# Reading a minibinder's interface with an Arc-like domain protein

The target is an Arc-like DNA binding domain-containing protein from Chloroflexota, possibly just one domain of it: MSVQVTLTLPDKLRERAQRWANLTHRELPEALTDMLEIVLTPAHTAPNLDKPISAMLDHEVLALSRLQMPHEQGQQMGELLVKQREGELEESERPELLALMQVYERLWIRQSEALAEAVRRGLREPLEP

The starting design is a 78-residue minibinder: SIEELLSPIRRVMLSGSEEEIKSFMKYLEEVINEAIRKLDDDDDDDDDDETEVLLIMAQKALRYLRRGMPLFFFFPPQ

The two are predicted to dock like this:
């Protein structure tokens, strides 16, 4: 069952959505539907990325410094990347690969921010060069 | 900057090319050395937090790449 929805997009959001559409070889309406499905599916959502690390308790900082991509998401990203490299990635799979890569990138940044804070607080030793 | 690290990692992840991985590893070494230099400079208090994060990101990525592990290292070394 499907419904029609009319949206008015701010210019900056339209430009970002168009870039996504181009990357996924989709028309803009289909790309927006793909984005909504990805965002609204819990498996693609990265939790707790907006909370300031400075406001966290020591044990929360340490937990965040060990934050990992959920195992199933990481395995799926790896499988899709193998398909991409072998030229076997379907166009319908590309939006999910790109979304998973964004989750990975944000986790990498967030995890590293937490580790830096943990070191500043004396909770962990610095990484060796 | 942190954003300047993200573009090369996407390229490496999508291609898996040994040449691009090798070039990225050299880039990571340069990023690490520059970050260490900036953090040792007592006169430069600006960007210390971002520089510390950048250093850690580069060190983690380089460690995994040197072990021949996938860039999707979802588990930091124990």
């Amino acid at each position: 069952m499907s419904v029609q929805v009319t949206l008015t997009l701010p210019d900056k959001l339209r430009e970002r959505a168009q870039r996504w559409a181009n990357l996924t070889h989709r028309e803009l309406p289909e790309a927006l539907t793909d984005m909504l499905e990805i965002v609204l599916t819990p498996a693609h959502t990265a939790p707790n990325l907006d909370k300031p690390i400075s406001a966290m308790l020591d044990h929360e900082v340490l937990a965040l410094s060990r934050l990992q991509m959920p195992h199933e998401q990481g395995q799926q990203m790896g499988e899709l990347l193998v398909k991409q490299r072998e030229g076997e990635l379907e166009e319908s799979e590309r939006p999910e690969l790109l979304a998973l890569m964004q989750v990975y990138e944000r986790l990498w940044i967030r995890q590293s921010e937490a580790l830096a804070e943990a070191v500043r607080r004396g909770l962990r030793e610095p990484l060796e060069p | 900057s942190i954003e300047e690290l993200l573009s090369p990692i996407r390229r490496v992840m999508l291609s898996g090319s040994e040449e691009e991985i090798k070039s990225f590893m050299k880039y990571l070494e340069e990023v690490i050395n520059e970050a260490i230099r900036k953090l040792d400079d007592d006169d430069d208090d600006d960007d210390d937090d971002e520089t510390e994060v950048l250093l850690i990101m580069a060190q983690k990525a380089l460690r995994y790449l040197r072990r021949g592990m996938p860039l999707f290292f979802f588990f930091p070394p124990q």

The site is mostly helical. The binder's first helix lies against target residues including Leu81, Met101, Glu105 and Trp108. Its third helix runs from the target's Trp108 past Ser112 to Arg120 and Leu127, and its tail loop reaches the target's Gln68, Gly78 and Tyr104.

All structures and binding effects here are computed predictions, not laboratory measurements. Every mutation is in the binder, and each candidate is built on and compared with the current lead, initially the starting design.

## Ile9His, Arg11Gln, Phe75Leu

Q: This candidate has histidine in place of Ile9, glutamine in place of Arg11 and leucine in place of Phe75. Ile9 rests on target Trp108, Phe75 on target Gln68, and Arg11 has no lasting partner. Is it likely to gain or lose affinity?

A: It is likely to gain affinity, and becomes the current lead with all three mutations. His9 touches both Tyr104 and Trp108 of the target, while Gln11 and Leu75 make no steady contact. Binder Phe73 also meets target Tyr104. Histidine's flat ring may suit its aromatic neighbours, though its contribution is not isolated.

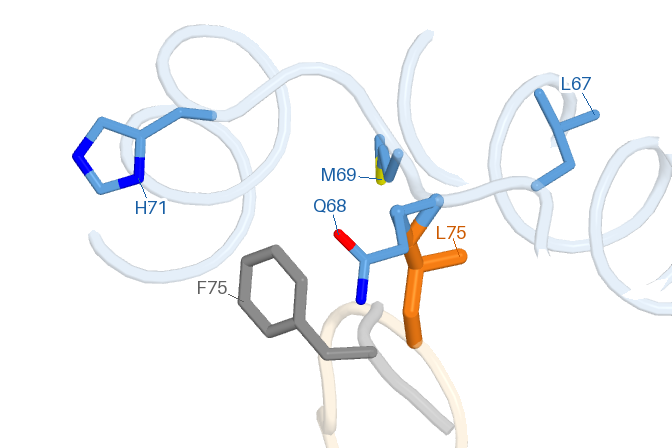
Leucine in place of Phe75 near target Leu67, Gln68, Met69 and His71, with the old side chain gray, the new one orange and target residues blue. The close-ups each come from a single predicted structure, whose polar contacts are dashed; the text goes by what most predictions agree on, which may be fewer bonds.

## Leu5Ala, Leu6Phe, Met13Arg, Leu75Phe

Q: Take alanine in place of Leu5, phenylalanine in place of Leu6, arginine in place of Met13 and phenylalanine in place of the uninvolved Leu75. Leu5 and Leu6 cover target Trp108, and Met13 nestles among target Met77, Leu81 and Met101. Does the binder attach better?

A: No, it is predicted to attach far less well, and no reliable placement emerges. Putting a charge into the greasy patch around position 13 is one plausible cause.

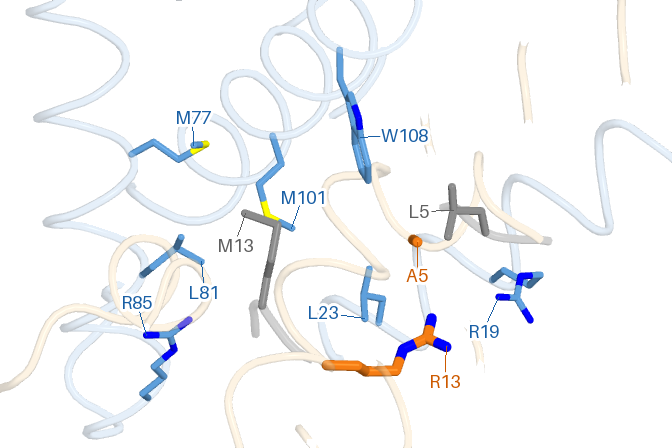
Arginine in place of Met13 and alanine in place of Leu5, overlaid on the lead's pose near target Leu81, Met101 and Trp108.

## Met13Gln, Ile36Arg, Phe74Arg

Q: Here we have glutamine in place of Met13, arginine in place of Ile36 and arginine in place of Phe74. Met13 fills its hydrophobic patch, Ile36 in the second helix touches target Pro129, and Phe74 lies on target Gly74, Gln75 and Gly78. Does complementarity improve?

A: No, predicted binding worsens sharply, leaving the binder's position uncertain. Three hydrophobic contacts turn polar together, so the blame cannot be assigned.

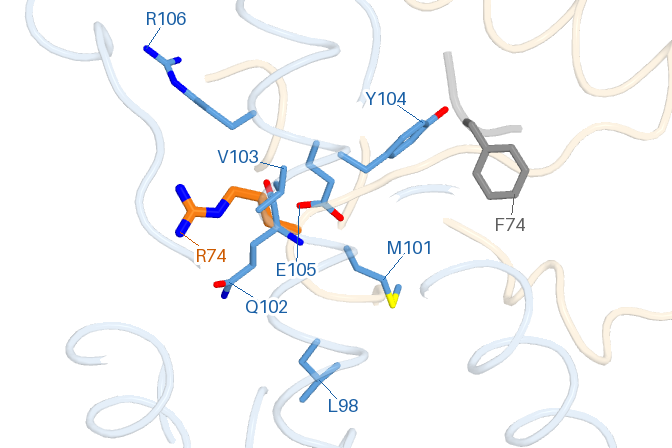
Arginine in place of Phe74, overlaid on the lead's pose near target Met101, Tyr104 and Glu105.

## Ile2Val, Asp49Glu, Arg63Asp, Phe74Tyr

Q: Consider valine in place of Ile2, glutamate in place of Asp49, aspartate in place of Arg63 and tyrosine in place of Phe74. Ile2 touches target Ile109, Asp49 pairs with target Arg120, Arg63 grazes target Leu127 and Glu128, and Phe74 lies by target Gly78. Does affinity rise or fall?

A: It is expected to fall steeply. Glu49 keeps the salt bridge, but Val2 moves to target Trp108 and Ser112, Tyr74 moves to target His71, and Asp63 loses touch. These shifts suggest that the binder sits differently.

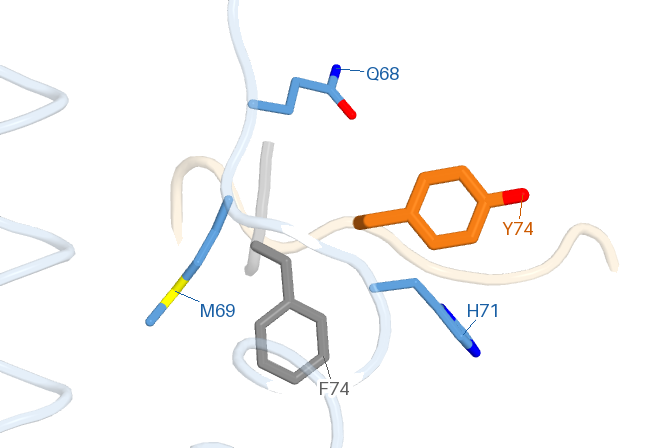
Tyrosine in place of Phe74 near target Gln68, Met69 and His71, with the old binder overlaid on the new pose.

## Asp42Gly, Lys60Gln, Leu71Phe

Q: This candidate has glycine in place of Asp42, glutamine in place of Lys60 and phenylalanine in place of Leu71. Asp42 is a free loop residue, Lys60 hydrogen-bonds to target Gln111, and Leu71 brushes target Arg85. Does it attach better?

A: No, it is modelled to attach about as before, and the current lead stays. Gln60 bonds to target Gln111 and Ser112, while Gly42 and Phe71 find no partner. A neutral amide seems able to stand in for the lysine.

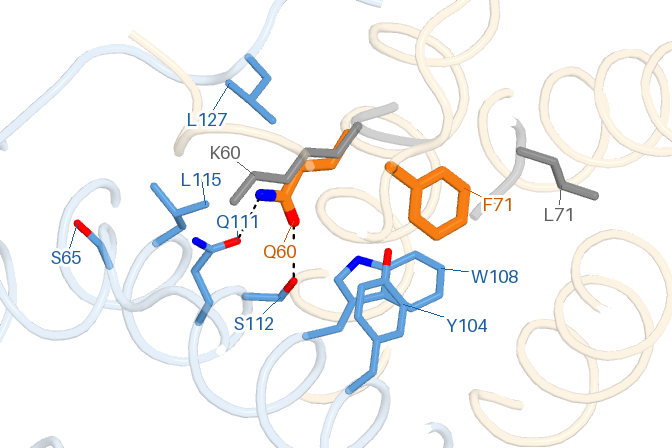
Glutamine in place of Lys60 and phenylalanine in place of Leu71, with target Tyr104, Trp108, Gln111 and Ser112.

## Leu14Tyr, Val53Tyr, Phe72Ser

Q: Try tyrosine in place of Leu14, tyrosine in place of Val53 and serine in place of Phe72. Leu14 sits among target Leu23, Gln84 and Met101, Val53 lies against target Ser112 and Glu113, and Phe72 holds no contact. Is the fit improved?

A: No, computed binding is much worse, with no trustworthy arrangement of the complex. Either tyrosine may be too large for a space that suits a smaller aliphatic group.

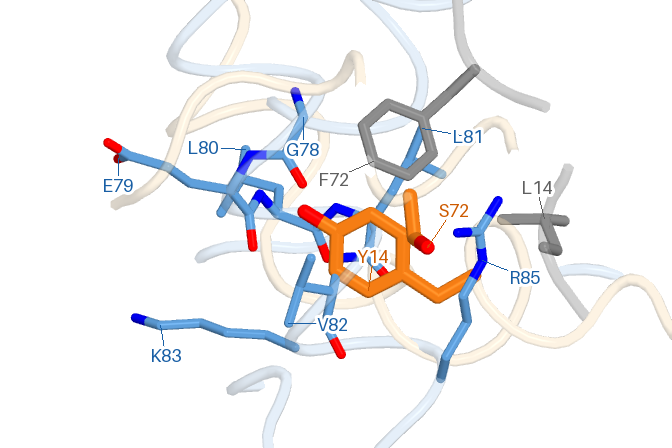
Tyrosine in place of Leu14 and serine in place of Phe72, overlaid on the lead's pose near target Leu81, Val82 and Arg85.

## Pro8Ala, Glu30Pro, Lys60Thr, Leu71Asp

Q: The mutations are alanine in place of Pro8, proline in place of Glu30, threonine in place of Lys60 and aspartate in place of Leu71. The first two positions have no target partner, Lys60 bonds to target Gln111, and Leu71 skims target Arg85. Is affinity gained or lost?

A: Likely neither; predicted affinity holds, and the current lead stays. Thr60 gives up the hydrogen bond, while Asp71 forms a salt bridge with target Arg85. The two may offset each other, or both may matter little.

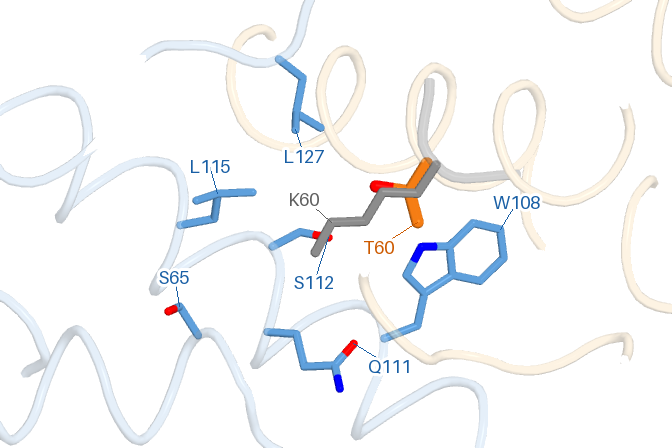
Threonine in place of Lys60 near target Trp108, Gln111 and Leu127.

## Arg10Leu, Glu52Ala, Leu75His, Pro76Ala

Q: Now take leucine in place of Arg10, alanine in place of Glu52, histidine in place of Leu75 and alanine in place of Pro76. Arg10 forms a salt bridge with target Glu105, Glu52 forms one with target Arg120, and the two tail residues are unengaged. Does the binder attach better?

A: No, it is predicted to attach less well. Leu10 reaches target Trp20, Leu23 and Met101, and Ala52 only grazes target Ala116. The new hydrophobic contact apparently cannot repay the lost charge pairs.

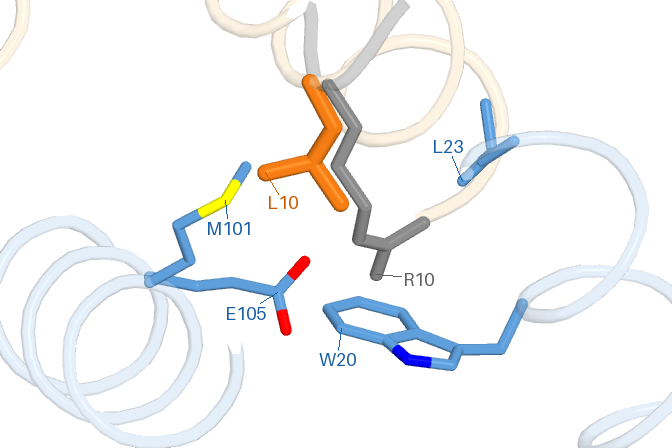
Leucine in place of Arg10 with target Trp20, Leu23, Met101 and Glu105.

## Leu5Met, His9Met, Leu14Thr, Ile56Leu

Q: This candidate has methionine in place of both Leu5 and His9, threonine in place of Leu14 and leucine in place of Ile56. Leu5 and His9 touch target Trp108, Leu14 adjoins target Met101, and Ile56 fits among target Ser112, Leu115, Ala116 and Leu127. Does complementarity improve?

A: No, modelled binding worsens greatly. Both methionines keep target Trp108, but Thr14 loses target Leu23 and Gln84, and Leu56 loses target Ser112. Side-chain shape may matter at both spots.

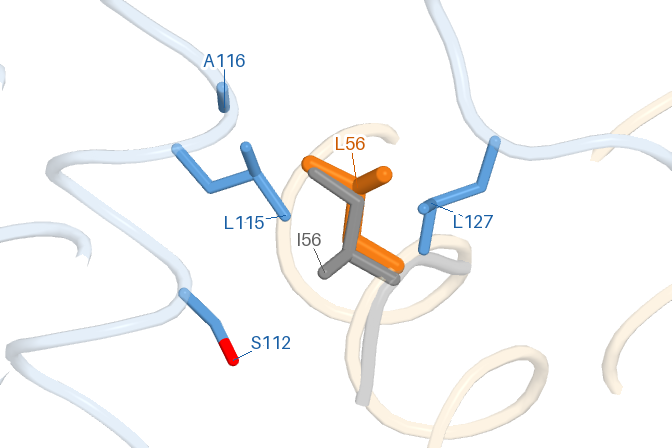
Leucine in place of Ile56 among target Ser112, Leu115, Ala116 and Leu127.

## Arg10Gln, Asp49Tyr, Ile56Phe

Q: Consider glutamine in place of Arg10, tyrosine in place of Asp49 and phenylalanine in place of Ile56. Arg10 and Asp49 pair with target Glu105 and Arg120 respectively, and Ile56 sits beside target Leu115. Is affinity likely to rise or fall?

A: It is likely to fall a long way, and the binder cannot be placed with confidence. Both charges disappear, and the ring at 56 may crowd its niche.

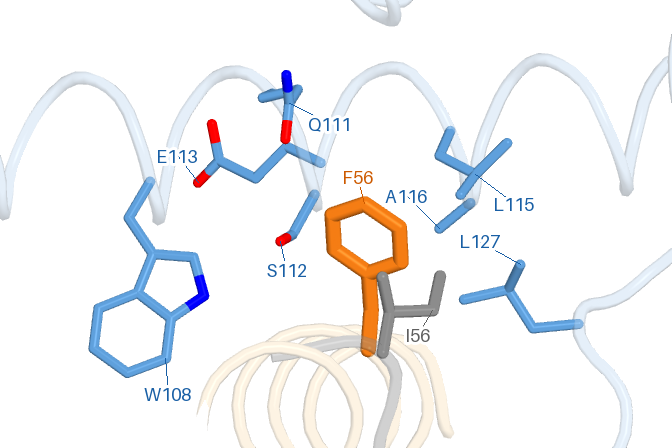
Phenylalanine in place of Ile56, overlaid on the lead's pose near target Ser112, Leu115, Ala116 and Leu127.

## Leu6Ala, Leu14Tyr, Glu52Arg, Ile56Met

Q: Take alanine in place of Leu6, tyrosine in place of Leu14, arginine in place of Glu52 and methionine in place of Ile56. In that order, the old residues meet target Trp108, Met101, Arg120 and Leu115. Does the binder attach better?

A: No, predicted attachment is far weaker, with no dependable pose. Arg52 would face another positive charge in target Arg120, while three hydrophobic contacts change shape.

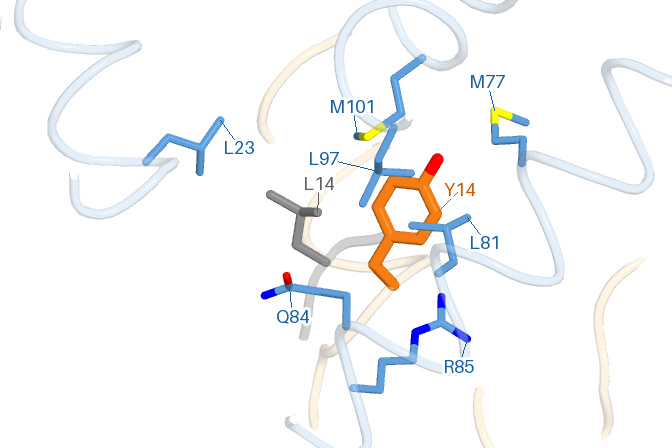
Tyrosine in place of Leu14, overlaid on the lead's pose near target Leu23, Gln84 and Met101.

## Leu14Gln, Ser15Gln, Phe74Gln, Pro76Leu

Q: Here we have glutamine in place of each of Leu14, Ser15 and Phe74, and leucine in place of the unengaged Pro76. Leu14 touches target Leu23 and Met101, Ser15 brushes target Arg85, and Phe74 covers target Gly74 and Gly78. Does the fit improve?

A: No, computed binding deteriorates severely, and the binder's placement is unresolved. A polar amide at 14 probably suits its largely hydrophobic surroundings poorly.

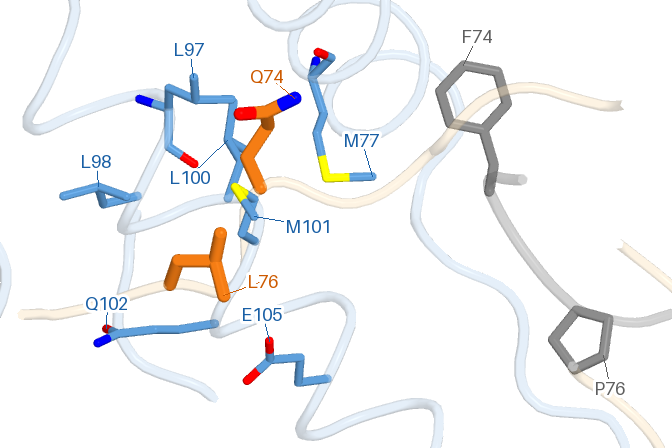
Glutamine in place of Phe74 and leucine in place of Pro76, overlaid on the lead's pose near target Met77, Leu97 and Met101.

## His9Leu, Arg63Gln, Leu71Val, Leu75Gln

Q: Try leucine in place of His9, glutamine in place of Arg63, valine in place of Leu71 and glutamine in place of Leu75. His9 lies against target Tyr104 and Trp108, while the others touch the target lightly or not at all. Is affinity gained or lost?

A: It is expected to be lost to some degree. Leu9 only skims target Tyr104, and binder Phe73 loses that residue too. Thinner coverage of the target's aromatic pair may be responsible.

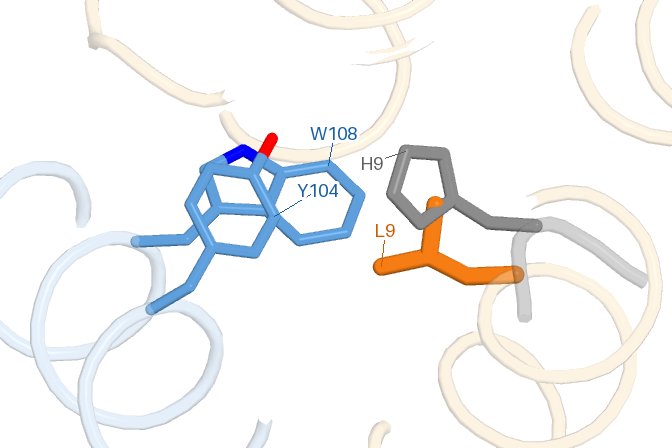
Leucine in place of His9 beside target Tyr104 and Trp108.

## Lys60Gln, Phe72Asp, Phe73Pro, Phe74Arg

Q: This candidate has glutamine in place of Lys60, aspartate in place of Phe72, proline in place of Phe73 and arginine in place of Phe74. Lys60 bonds to target Gln111, Phe72 is free, Phe73 touches target Tyr104, and Phe74 lies on target Gly74, Gln75 and Gly78. Does it attach better?

A: Yes, it is predicted to attach better, and all four mutations pass into the current lead. Gln60 hydrogen-bonds to target Trp108 and Ser112 and touches target Leu127. Pro73 rests on target Gly78, Arg74 on target Gly74, and Asp72 stays free.

Gln60 appeared earlier without a gain, and Arg74 in a much weaker candidate, so the benefit may depend on the combination. The tail apparently does not need these phenylalanines.

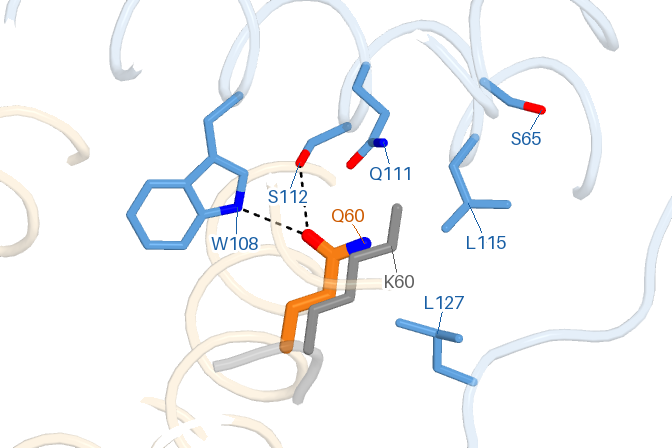
Glutamine in place of Lys60 near target Trp108, Gln111, Ser112 and Leu127.

## Met13Gln, Tyr64Lys, Leu71Phe

Q: Consider glutamine in place of Met13, lysine in place of the uninvolved Tyr64 and phenylalanine in place of Leu71. Met13 touches target Leu81 and makes a backbone hydrogen bond with target Arg85, while Leu71 grazes target Val82. Does complementarity improve?

A: No, modelled binding is far worse, and no credible pose remains. Phe71 was tolerated before, whereas every polar replacement of Met13 accompanies a collapse, making Gln13 the main suspect.

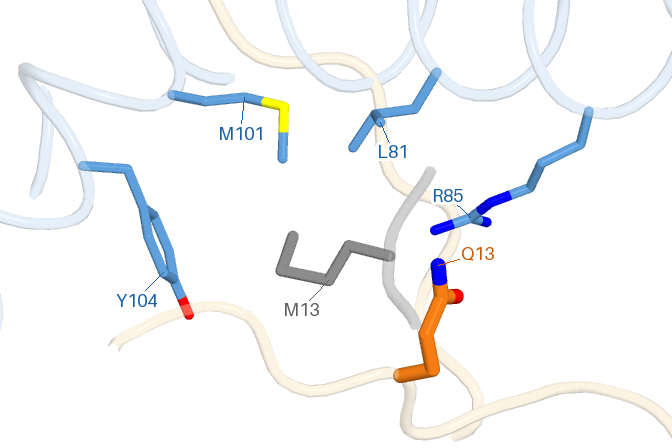
Glutamine in place of Met13, overlaid on the lead's pose near target Leu81, Arg85 and Met101.

## His9Gln, Glu52Gln, Gln59Tyr

Q: Take glutamine in place of both His9 and Glu52, and tyrosine in place of Gln59. These residues meet target Trp108, Arg120 and Leu127 respectively. Is affinity likely to rise or fall?

A: It is likely to fall. Tyr59 spreads across target Leu127, Glu128 and Pro129, and Gln9 keeps target Trp108, but the salt bridge at 52 becomes a neutral hydrogen bond. Losing that charge or the histidine ring may outweigh the added contact.

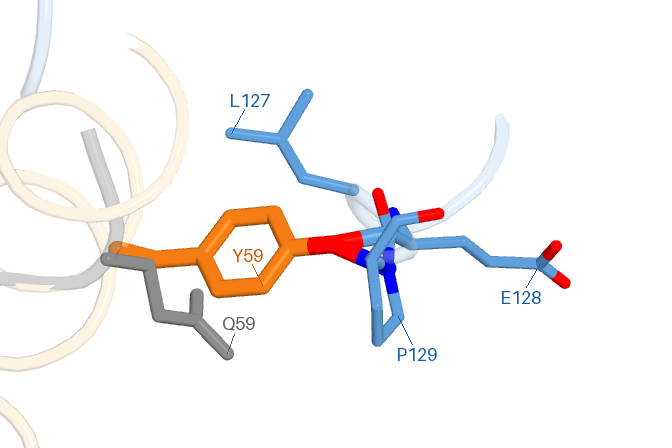
Tyrosine in place of Gln59 with target Leu127, Glu128 and Pro129.

## Arg10Tyr, Leu14Phe, Asp49Gly, Glu52Val

Q: The mutations are tyrosine in place of Arg10, phenylalanine in place of Leu14, glycine in place of Asp49 and valine in place of Glu52. Arg10 pairs with target Glu105, Leu14 touches target Gln84 and Met101, and both acids pair with target Arg120. Does the binder attach better?

A: No, it is predicted to attach much less well. Both new rings reach target Tyr104, but the salt bridges vanish, binder Leu5 leaves target Trp108, and binder Leu6 leaves target Glu105 and Ile109. The rings may displace the first helix.

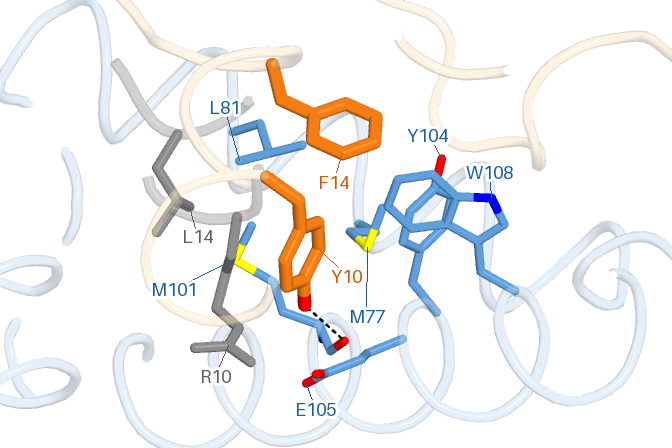
Phenylalanine in place of Leu14 and tyrosine in place of Arg10 near target Leu81, Tyr104 and Glu105, with the old binder overlaid on the new pose.

## His9Phe, Met57Phe, Gln78Ala

Q: Try phenylalanine in place of both His9 and Met57, and alanine in place of Gln78. His9 touches target Trp108, Met57 spans target Trp108, Ile109 and Ser112, and Gln78 makes only glancing contacts. Does the fit improve?

A: No, computed binding worsens sharply. Both rings reach target Trp108, yet binder Leu5 and Leu6 lose it. The added bulk may crowd the leucines away.

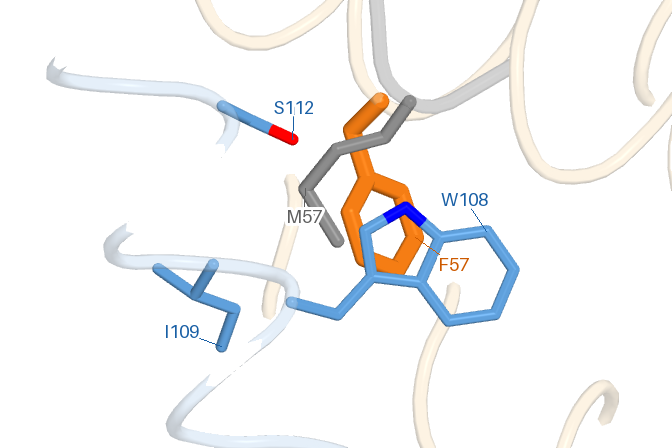
Phenylalanine in place of Met57 with target Trp108, Ile109 and Ser112.

## His9Leu, Glu52Asp, Ala61Val, Pro77Glu

Q: This candidate has leucine in place of His9, aspartate in place of Glu52, valine in place of Ala61 and glutamate in place of Pro77. Glu52 pairs with target Arg120, and the other three touch target Trp108. Is affinity gained or lost?

A: It is predicted to drop. Asp52 keeps the salt bridge, and Leu9 and Val61 keep target Trp108. However, Glu77 trades that tryptophan for a hydrogen bond to target Gln68, and binder Leu5 loses it too, which may explain the decline.

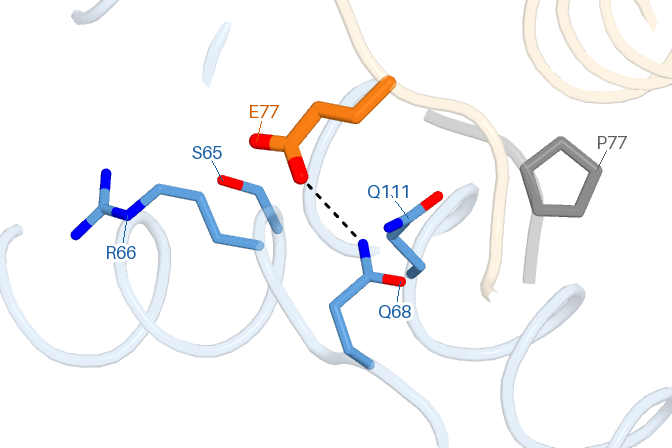
Glutamate in place of Pro77 near target Arg66, Gln68 and Gln111, with the old binder overlaid on the new pose.

## What this target wants from a binder

The best design overall carries His9, Gln11, Gln60, Asp72, Pro73, Arg74 and Leu75, and is predicted to bind better than the start, with a confidently modelled interface: SIEELLSPHRQVMLSGSEEEIKSFMKYLEEVINEAIRKLDDDDDDDDDDETEVLLIMAQQALRYLRRGMPLDPRLPPQ

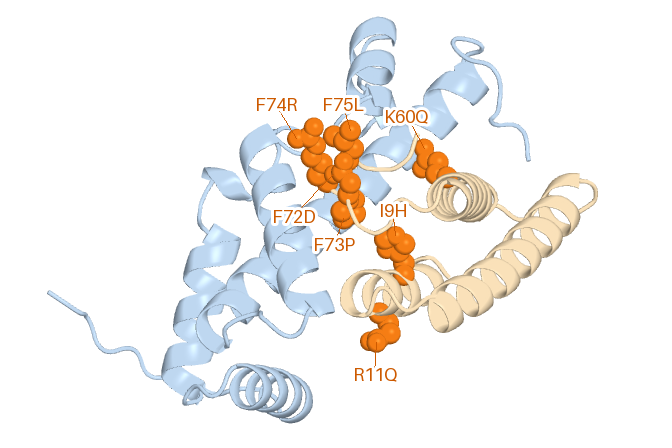
The final complex, with the target pale blue, the binder pale orange and side chains that differ from the start as orange spheres.

Because mutations always come in groups, these preferences are inferences. The predictions favor surrounding target Trp108 with the binder's Leu5, Leu6, His9, Met57, Ala61 and tail prolines at 76 and 77, with Gln60 supplying hydrogen bonds. They also favor hydrophobic side chains of particular shapes: binder Met13 by target Leu81, Leu14 by target Met101, and Ile56 among target Leu115, Ala116 and Leu127. Charge pairs flank this core, with binder Arg10 facing target Glu105, and binder Asp49 and Glu52 facing target Arg120.

The predictions argue against polar residues at binder positions 13 and 14, bulky rings at 14, 53, 56 or 57, and removal of the paired charges. The binder's loop positions 71 to 74 appear more forgiving, and can accept polar side chains.